# Reshaping a minibinder against pyridoxamine 5'-phosphate oxidase

Our target was a pyridoxamine 5'-phosphate oxidase from Planctomycetota, possibly just one domain of the protein.

Target sequence: MNTQKKLIELIHDFDNAMLVTKTDDGGLDARPMAIAEATDDGQLWFVTSRNSGKIAELMLDRDVAVTLQASNKFVTLSGQCRVIDDAAKLDQLWKEAWKVWFPEGKNDPNITLLRVEPDHGEYWDNSGFTGIKYLLRAGKAYVQGERAETDEKINASVSL

The site was a short helix with the loops and strands around it. Facing it was a three-helix minibinder of 63 residues.

Starting binder: NEDEEEMKRLLKLFNIKRLENIARQARRAMERSKDGARRKKAEFLYAAARQQIREKKEALSQQ

A model of the two together, with the target as the first chain:
């Protein structure tokens, strides 16, 4: 089982993520963000406003976490987030539906890109046939007074 | 250093309005940061943003 490939494939199942950033006073903040792109090497791209109150905080500390959550699939990522100004990349990523936030379109001067480069991740995948097998193992372990074993198809930590 | 050069490069691409917002955020970080390294980095960011604002305003006055 290639757990890195599994992690990257799971990321593609999500439209939205929670981006967790460090604050000036040593705490953490998080907000939902639409995923503009998840690349085959595990990078995540987001589009946000240049007027966001978090841009300077990201320039001061690039350490972030990203969480991806569904009813039976979860991913956590940690790594670095960079503010990117790249018109060609924006052209590639642009979706007309984003005009609700950027009425001037892809030429809106308030658009900026964020690129997250994960260096570590972990997934939990209880979906489909894998999820059914896990529930059966948990039931067997419960009857026998044992802990259910974890399979890399269900849960793994990945270095990137 | 590389972080400071990256900051300066990115700031050159921003318009005055965004630079003013960045400067305000950097000033807040200087006041709130408990970490000396982060505070020093925020001082650099503030100064760099203010310098870019001055340069861009001067360029506009020459048009």
């Amino acid at each position: 089982m290639n757990t890195q490939k599994k992690l990257i494939e799971l990321i593609h199942d999500f439209d939205n993520a929670m981006l967790v950033t460090k604050t000036d006073d040593g705490g953490l903040d998080a907000r939902p963000m639409a995923i503009a792109e998840a690349t085959d090497d595990g990078q995540l791209w987001f589009v946000t406003s240049r007027n966001s109150g978090k841009i300077a905080e990201l320039m001061l500390d690039r350490d972030v976490a990203v969480t991806l959550q569904a009813s039976n699939k979860f991913v956590t990522l940690s790594g670095q987030c960079r503010v990117i100004d790249d018109a060609a990349k924006l052209d590639q990523l642009w979706k007309e539906a984003w005009k609700v936030w950027f009425p001037e379109g892809k030429n809106d001067p308030n658009i900026t890109l964020l690129r997250v480069e994960p260096d570590h991740g972990e997934y939990w995948d209880n979906s489909g046939f894998t999820g059914i097998k896990y529930l059966l193992r948990a039931g067997k372990a419960y009857v026998q007074g044992e802990r259910a074993e974890t399979d890399e198809k269900i849960n793994a930590s990945v270095s990137l | 250093n590389e972080d400071e050069e990256e900051m300066k490069r990115l700031l050159k691409l921003f318009n005055i309005k965004r630079l003013e917002n960045i400067a305000r955020q950097a000033r807040r970080a200087m006041e709130r940061s408990k970490d000396g390294a982060r505070r020093k980095k925020a001082e650099f960011l503030y100064a760099a943003a203010r310098q870019q604002i001055r340069e861009k305003k001067e360029a506009l006055s020459q048009q």

Picture a greasy ridge, formed by target I55, A56, M59 and L60, with charged residues such as D24, R50, D61 and R62 around its rim. Binder L10, I22 and L45 lay against that ridge, one from each helix.

In each round, a script made one or more swaps in the best design so far, which we'll call the baseline. All the structures and outcomes here were computed, and none was measured in an experiment.

## Round 1: L13->I

L13->I was predicted to be tolerated, with binding essentially unchanged. In the binder's first helix, isoleucine rested against target D85 just as its isomer leucine had. Elsewhere, binder I22 lost touch with target I55, and binder Q25 lost a hydrogen bond to the target's S52 backbone. The starting design remained the baseline.

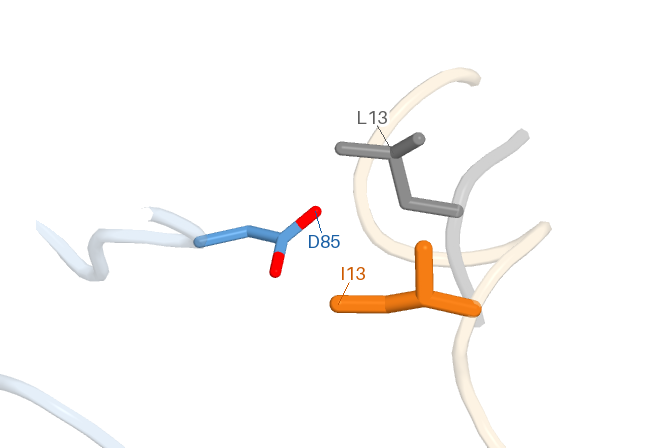
Binder L13->I beside target D85, with the old side chain in gray, the new one in orange and the target in blue. Only one of the repeated predictions is pictured each time, with dashes for its possible hydrogen bonds; the text goes by what most predictions agree on, which may be fewer bonds.

## Round 2: L13->I/K41->R

With L13->I/K41->R, computed binding went up, and both swaps entered the baseline. In the third helix, lysine had hydrogen-bonded to the backbone of target L60. Arginine, with its broader set of donors, reached the M59 backbone too. Binder I13 added packing and a backbone hydrogen bond with target R50, while binder F14 settled against target R50 and I55.

Since L13->I alone had been neutral, the arginine probably made the difference, though it may have needed the isoleucine.

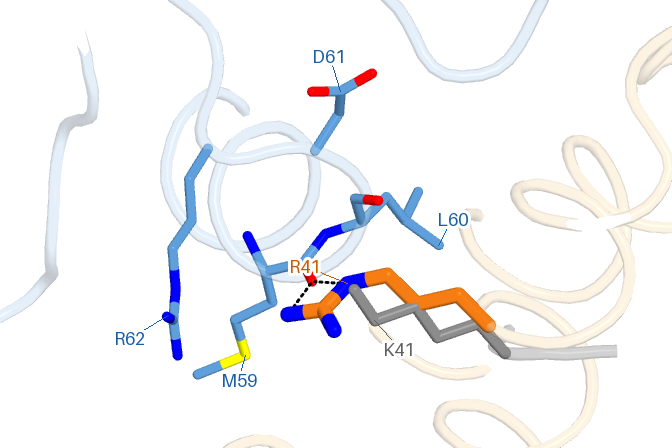
Binder K41->R with target M59, L60, D61 and R62.

## Round 3: N1->S/N21->Q/R38->Y

The calculation favored N1->S/N21->Q/R38->Y, and all three were carried forward. Binder position 1 had no lasting contact either way, and Q21 only grazed target N51. The visible change came in the third helix, where R38 had bonded to the target's T23 backbone and formed a salt bridge with D61. Tyrosine instead lay against target L60. Covering that leucine may have been worth more than exposed polar bonds, but no swap here was tested alone.

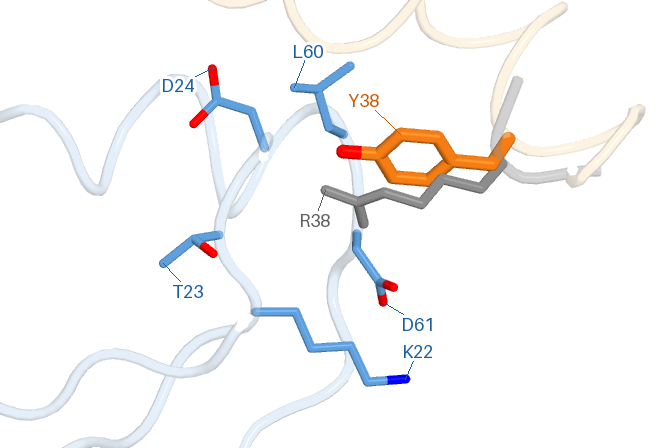
Binder R38->Y among target T23, D24, L60 and D61.

## Round 4: R18->Q/R41->W/L45->R

R18->Q/R41->W/L45->R was predicted to be severely damaging and was dropped. In the baseline, binder R18 touched target N51, while binder R41 and L45 held target M59 and L60. The variant could not be placed reliably, so we had no new contacts to read. Removing arginine's bonds to the backbone and putting a charge on the greasy ridge were both plausible causes.

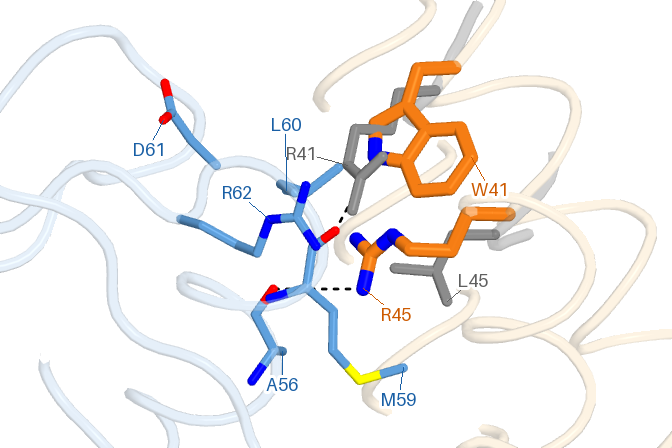
Binder R41->W/L45->R near target A56, M59, L60 and R62.

## Round 5: L10->P/R32->D/R41->S

Computed binding fell steeply with L10->P/R32->D/R41->S, so the baseline stood. Again there was no trustworthy bound structure, and every swap was a suspect. Proline could have disrupted the first helix where L10 met target M59 and V83. Aspartate brought a negative charge to a position beside target D25, and serine was probably too short to replace the hydrogen bonds of binder R41.

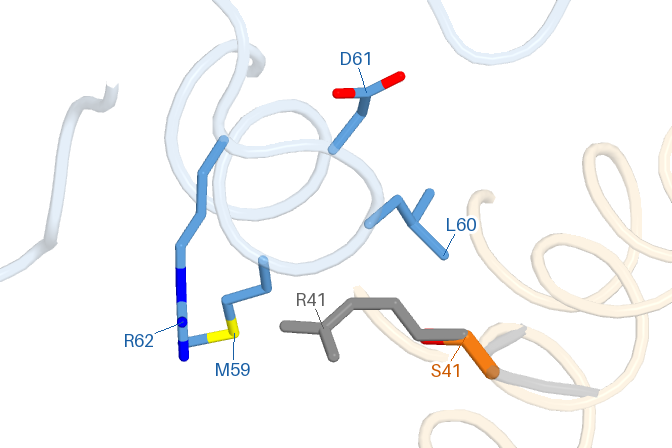
Binder R41->S, overlaid on the earlier design's pose, near target M59, L60, D61 and R62.

## Round 6: L45->V

L45->V left predicted binding about where it was, and was not kept. From the third helix, leucine had covered target M59 and L60, whereas the shorter valine reached only L60. Binder R41 also lost its hydrogen bond to target L60. However, binder M7 and I22 picked up contact with target M59, which may have compensated.

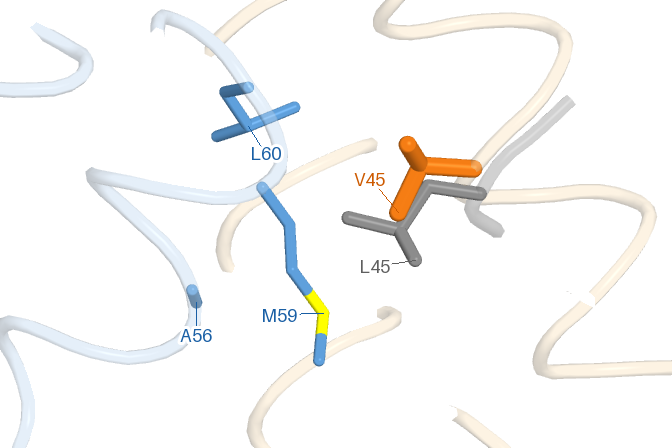
Binder L45->V facing target A56, M59 and L60.

## Round 7: E5->R/Q51->E

The calculation was indifferent to E5->R/Q51->E, and the baseline stayed. These positions, in the binder's first and third helices, made no persistent contact with the target before or after. That presumably explained why even a charge reversal mattered so little.

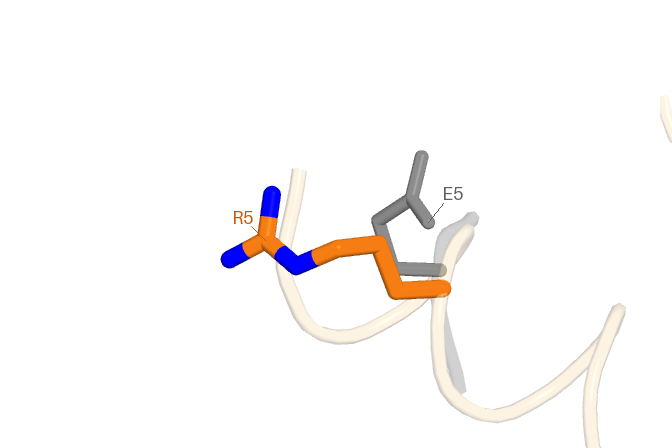
Binder E5->R, with no target residue near enough to draw.

## Round 8: K17->P/Q21->K/Q62->R

K17->P/Q21->K/Q62->R was predicted to be tolerated, without displacing the baseline. Binder positions 17 and 62 stayed out of the interface. Where glutamine had only brushed target N51, binder K21 hydrogen-bonded to its backbone, and binder R18 gained contact with target R50. Notice that extra contacts did not automatically raise computed binding.

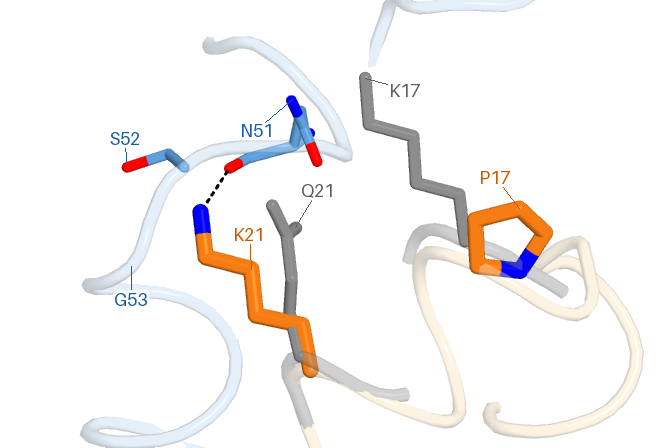
Binder K17->P/Q21->K, shown with target N51, S52 and G53.

## Round 9: Y38->F/L45->F

The Y38->F/L45->F variant was expected to be a much weaker binder and was set aside. Binder F38 kept target L60 and added D61, while binder F45 kept target M59 and L60 and added A56. Binder A29, however, lost contact with target L60. Perhaps the ring at 45 crowded the ridge, or the tyrosine hydroxyl mattered; the contacts did not explain so large a drop.

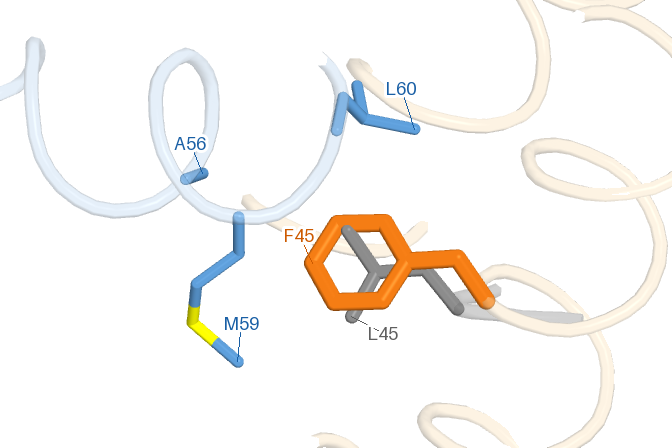
Binder L45->F with target A56, M59 and L60.

## Round 10: E6->W/R41->W

E6->W/R41->W was strongly disfavored by the calculation and went no further. No dependable complex emerged. In the first helix, E6 had formed salt bridges with target R62 and R82, which tryptophan cannot make. Every variant removing binder R41 had now fared badly, although always in the company of other swaps.

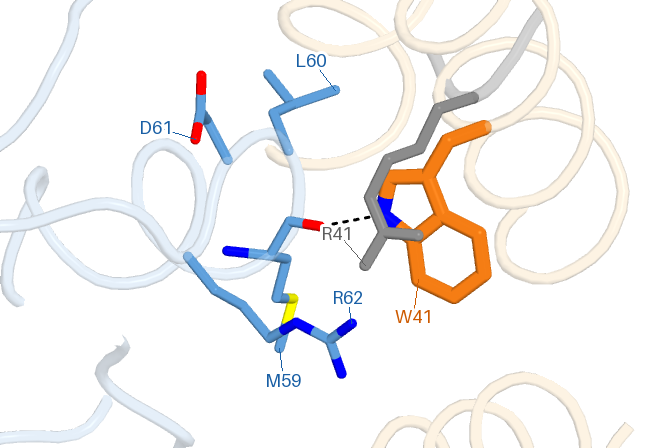
Binder R41->W beside target M59, L60, D61 and R62.

## Round 11: I13->W

I13->W was predicted to bind far worse, so isoleucine stayed. Tryptophan still touched target R50 and D85 and spread onto V83 and T112, but the backbone hydrogen bond to R50 disappeared. Binder R41 also stopped packing against target L60. The bulky ring seemed to gain surface at the expense of the binder's overall seating.

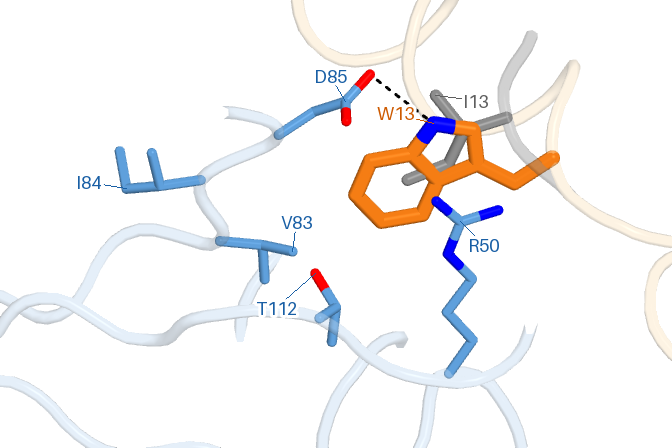
Binder I13->W among target R50, V83, D85 and T112.

## Round 12: L10->Y

L10->Y sent computed binding sharply down and was rejected. Tyrosine met the same target residues as leucine, M59 and V83, so the contacts offered no explanation. One inference was that this nonpolar spot poorly accommodated a larger ring with a polar tip.

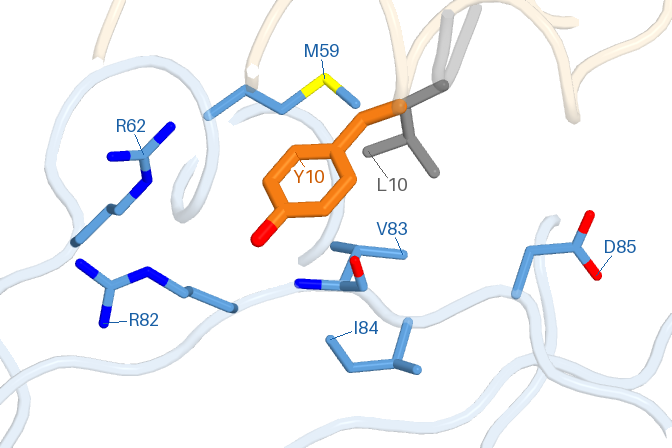
Binder L10->Y near target M59, R62, R82 and V83.

## Round 13: I22->G/R32->N

For I22->G/R32->N, the prediction was much weaker binding, and neither swap was kept. Both sat in the second helix. Asparagine preserved contact with target D25, but glycine hardly reached target A56, where isoleucine had packed. Binder I13 also lost its hydrogen bond to target R50. Glycine removes a side chain and loosens helices, which made it the likelier culprit, though it was not isolated.

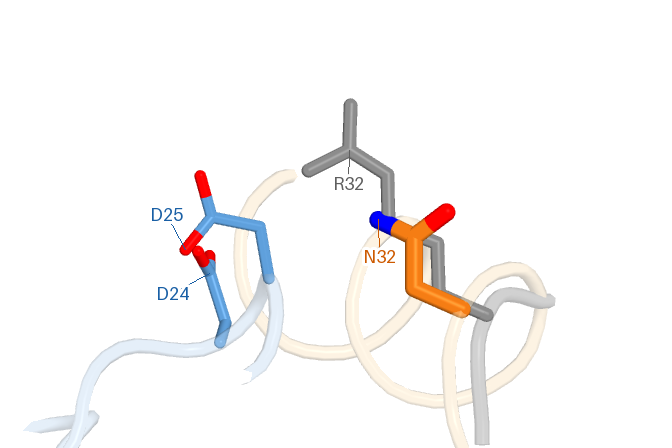
Binder R32->N beside target D24 and D25.

## Round 14: M7->Y

M7->Y was predicted to be damaging, and the baseline held. From the first helix, methionine had only skimmed target M59, whereas tyrosine packed against it and bonded to its backbone. Meanwhile, binder R41 lost its own bond to that backbone and its packing on target L60. The two side chains may have competed for one site.

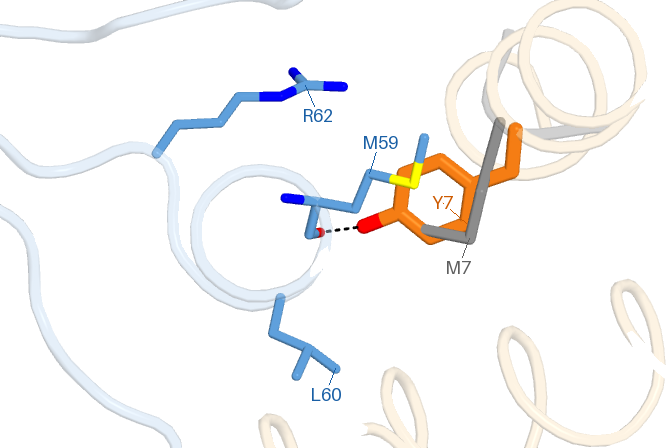
Binder M7->Y with target M59, L60 and R62.

## Round 15: Q21->Y/A42->M

The calculation heavily disfavored Q21->Y/A42->M, which was discarded. Binder Q21 had made glancing contact with target N51, as had binder A42 with target L60. Larger side chains might not have fitted there, but without a reliable structure that remained a guess.

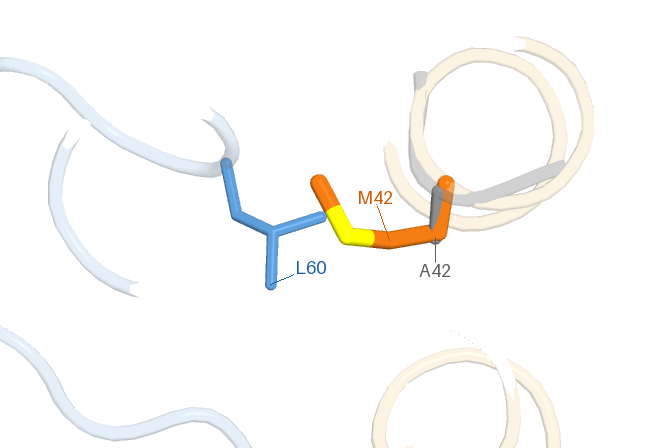
Binder A42->M, superimposed on the earlier design's pose, next to target L60.

## Round 16: Q25->N

With Q25->N, we had a design expected to bind more weakly, so glutamine stayed. From the second helix, it had hydrogen-bonded to the target's G53 backbone and rested on A56. Asparagine kept the packing but lost the bond, probably because it is one carbon shorter. Binder I22 also came away from target A56.

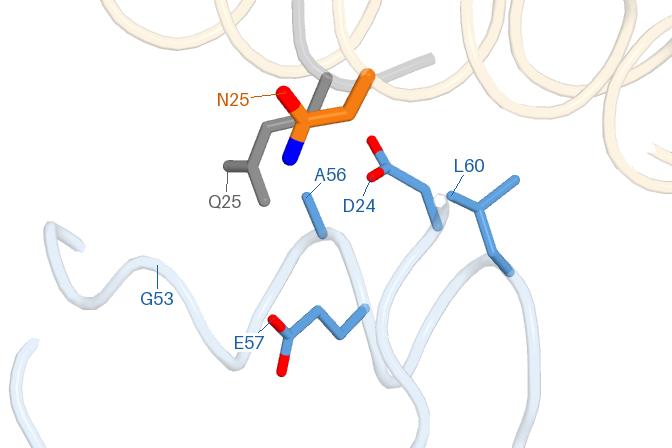
Binder Q25->N near target G53, A56 and E57.

## Round 17: R18->Q

R18->Q was predicted to be highly advantageous and became the baseline. In the second helix, arginine had simply leaned on target N51. Glutamine hydrogen-bonded to target N51 and N110 and packed against R50, while binder Q21 gained a bond to the target's N51 backbone. A neutral amide plausibly suited this polar corner better than a positive charge near target R50.

Remember that round 4 had included this very swap. Its companions there had evidently masked the benefit.

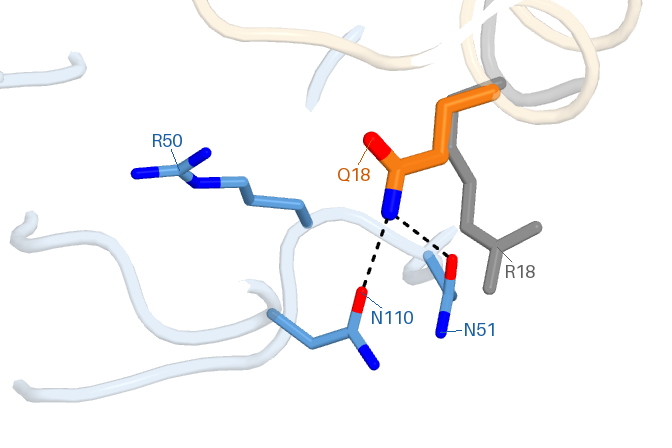
Binder R18->Q with target R50, N51 and N110.

## What this target wanted

The best design came from round 17. It carried N1->S/L13->I/R18->Q/N21->Q/R38->Y/K41->R and was predicted to bind far better than the start, through a confidently modelled interface.

Final binder: SEDEEEMKRLLKIFNIKQLEQIARQARRAMERSKDGAYRKRAEFLYAAARQQIREKKEALSQQ

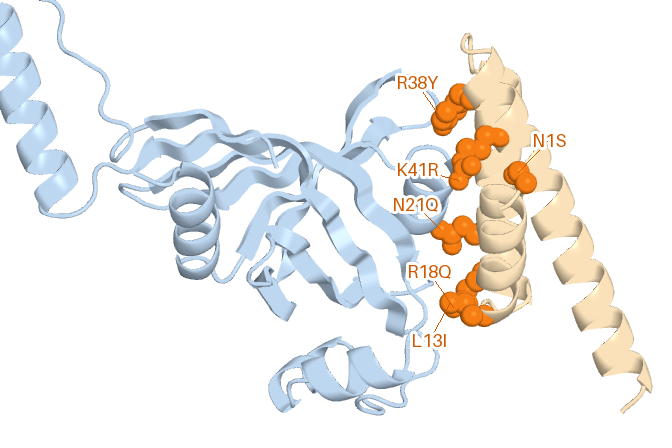
The whole final complex, with the target in pale blue, the binder in pale orange and side chains that differ from the start as orange spheres.

So what should we take away? At the center, the predictions favored closely fitting hydrophobic side chains: binder L10 on target M59 and V83, binder I22 on target A56, and binder Y38 and L45 on target L60. Binder I13 and F14 extended that cover toward target R50. Valine was tolerated at binder position 45, but designs with aromatic rings at 7, 10, 13 or 45 were disfavored.

Around the rim, the predictions favored hydrogen-bonding side chains with enough reach: binder Q18 for target N51 and N110, binder Q25 for the target's G53 backbone, and binder R41 for the target's M59 and L60 backbone. Complementary charges completed the modelled interface, with binder D3 and E6 facing target R62 and R82, and binder R28 and R32 facing target D24.

Single swaps argued against arginine at binder position 18, a shorter amide at 25 and extra bulk along the first helix's contact face. Combined swaps suggested, less firmly, keeping binder R41 and avoiding proline or glycine where a helix packed against the target.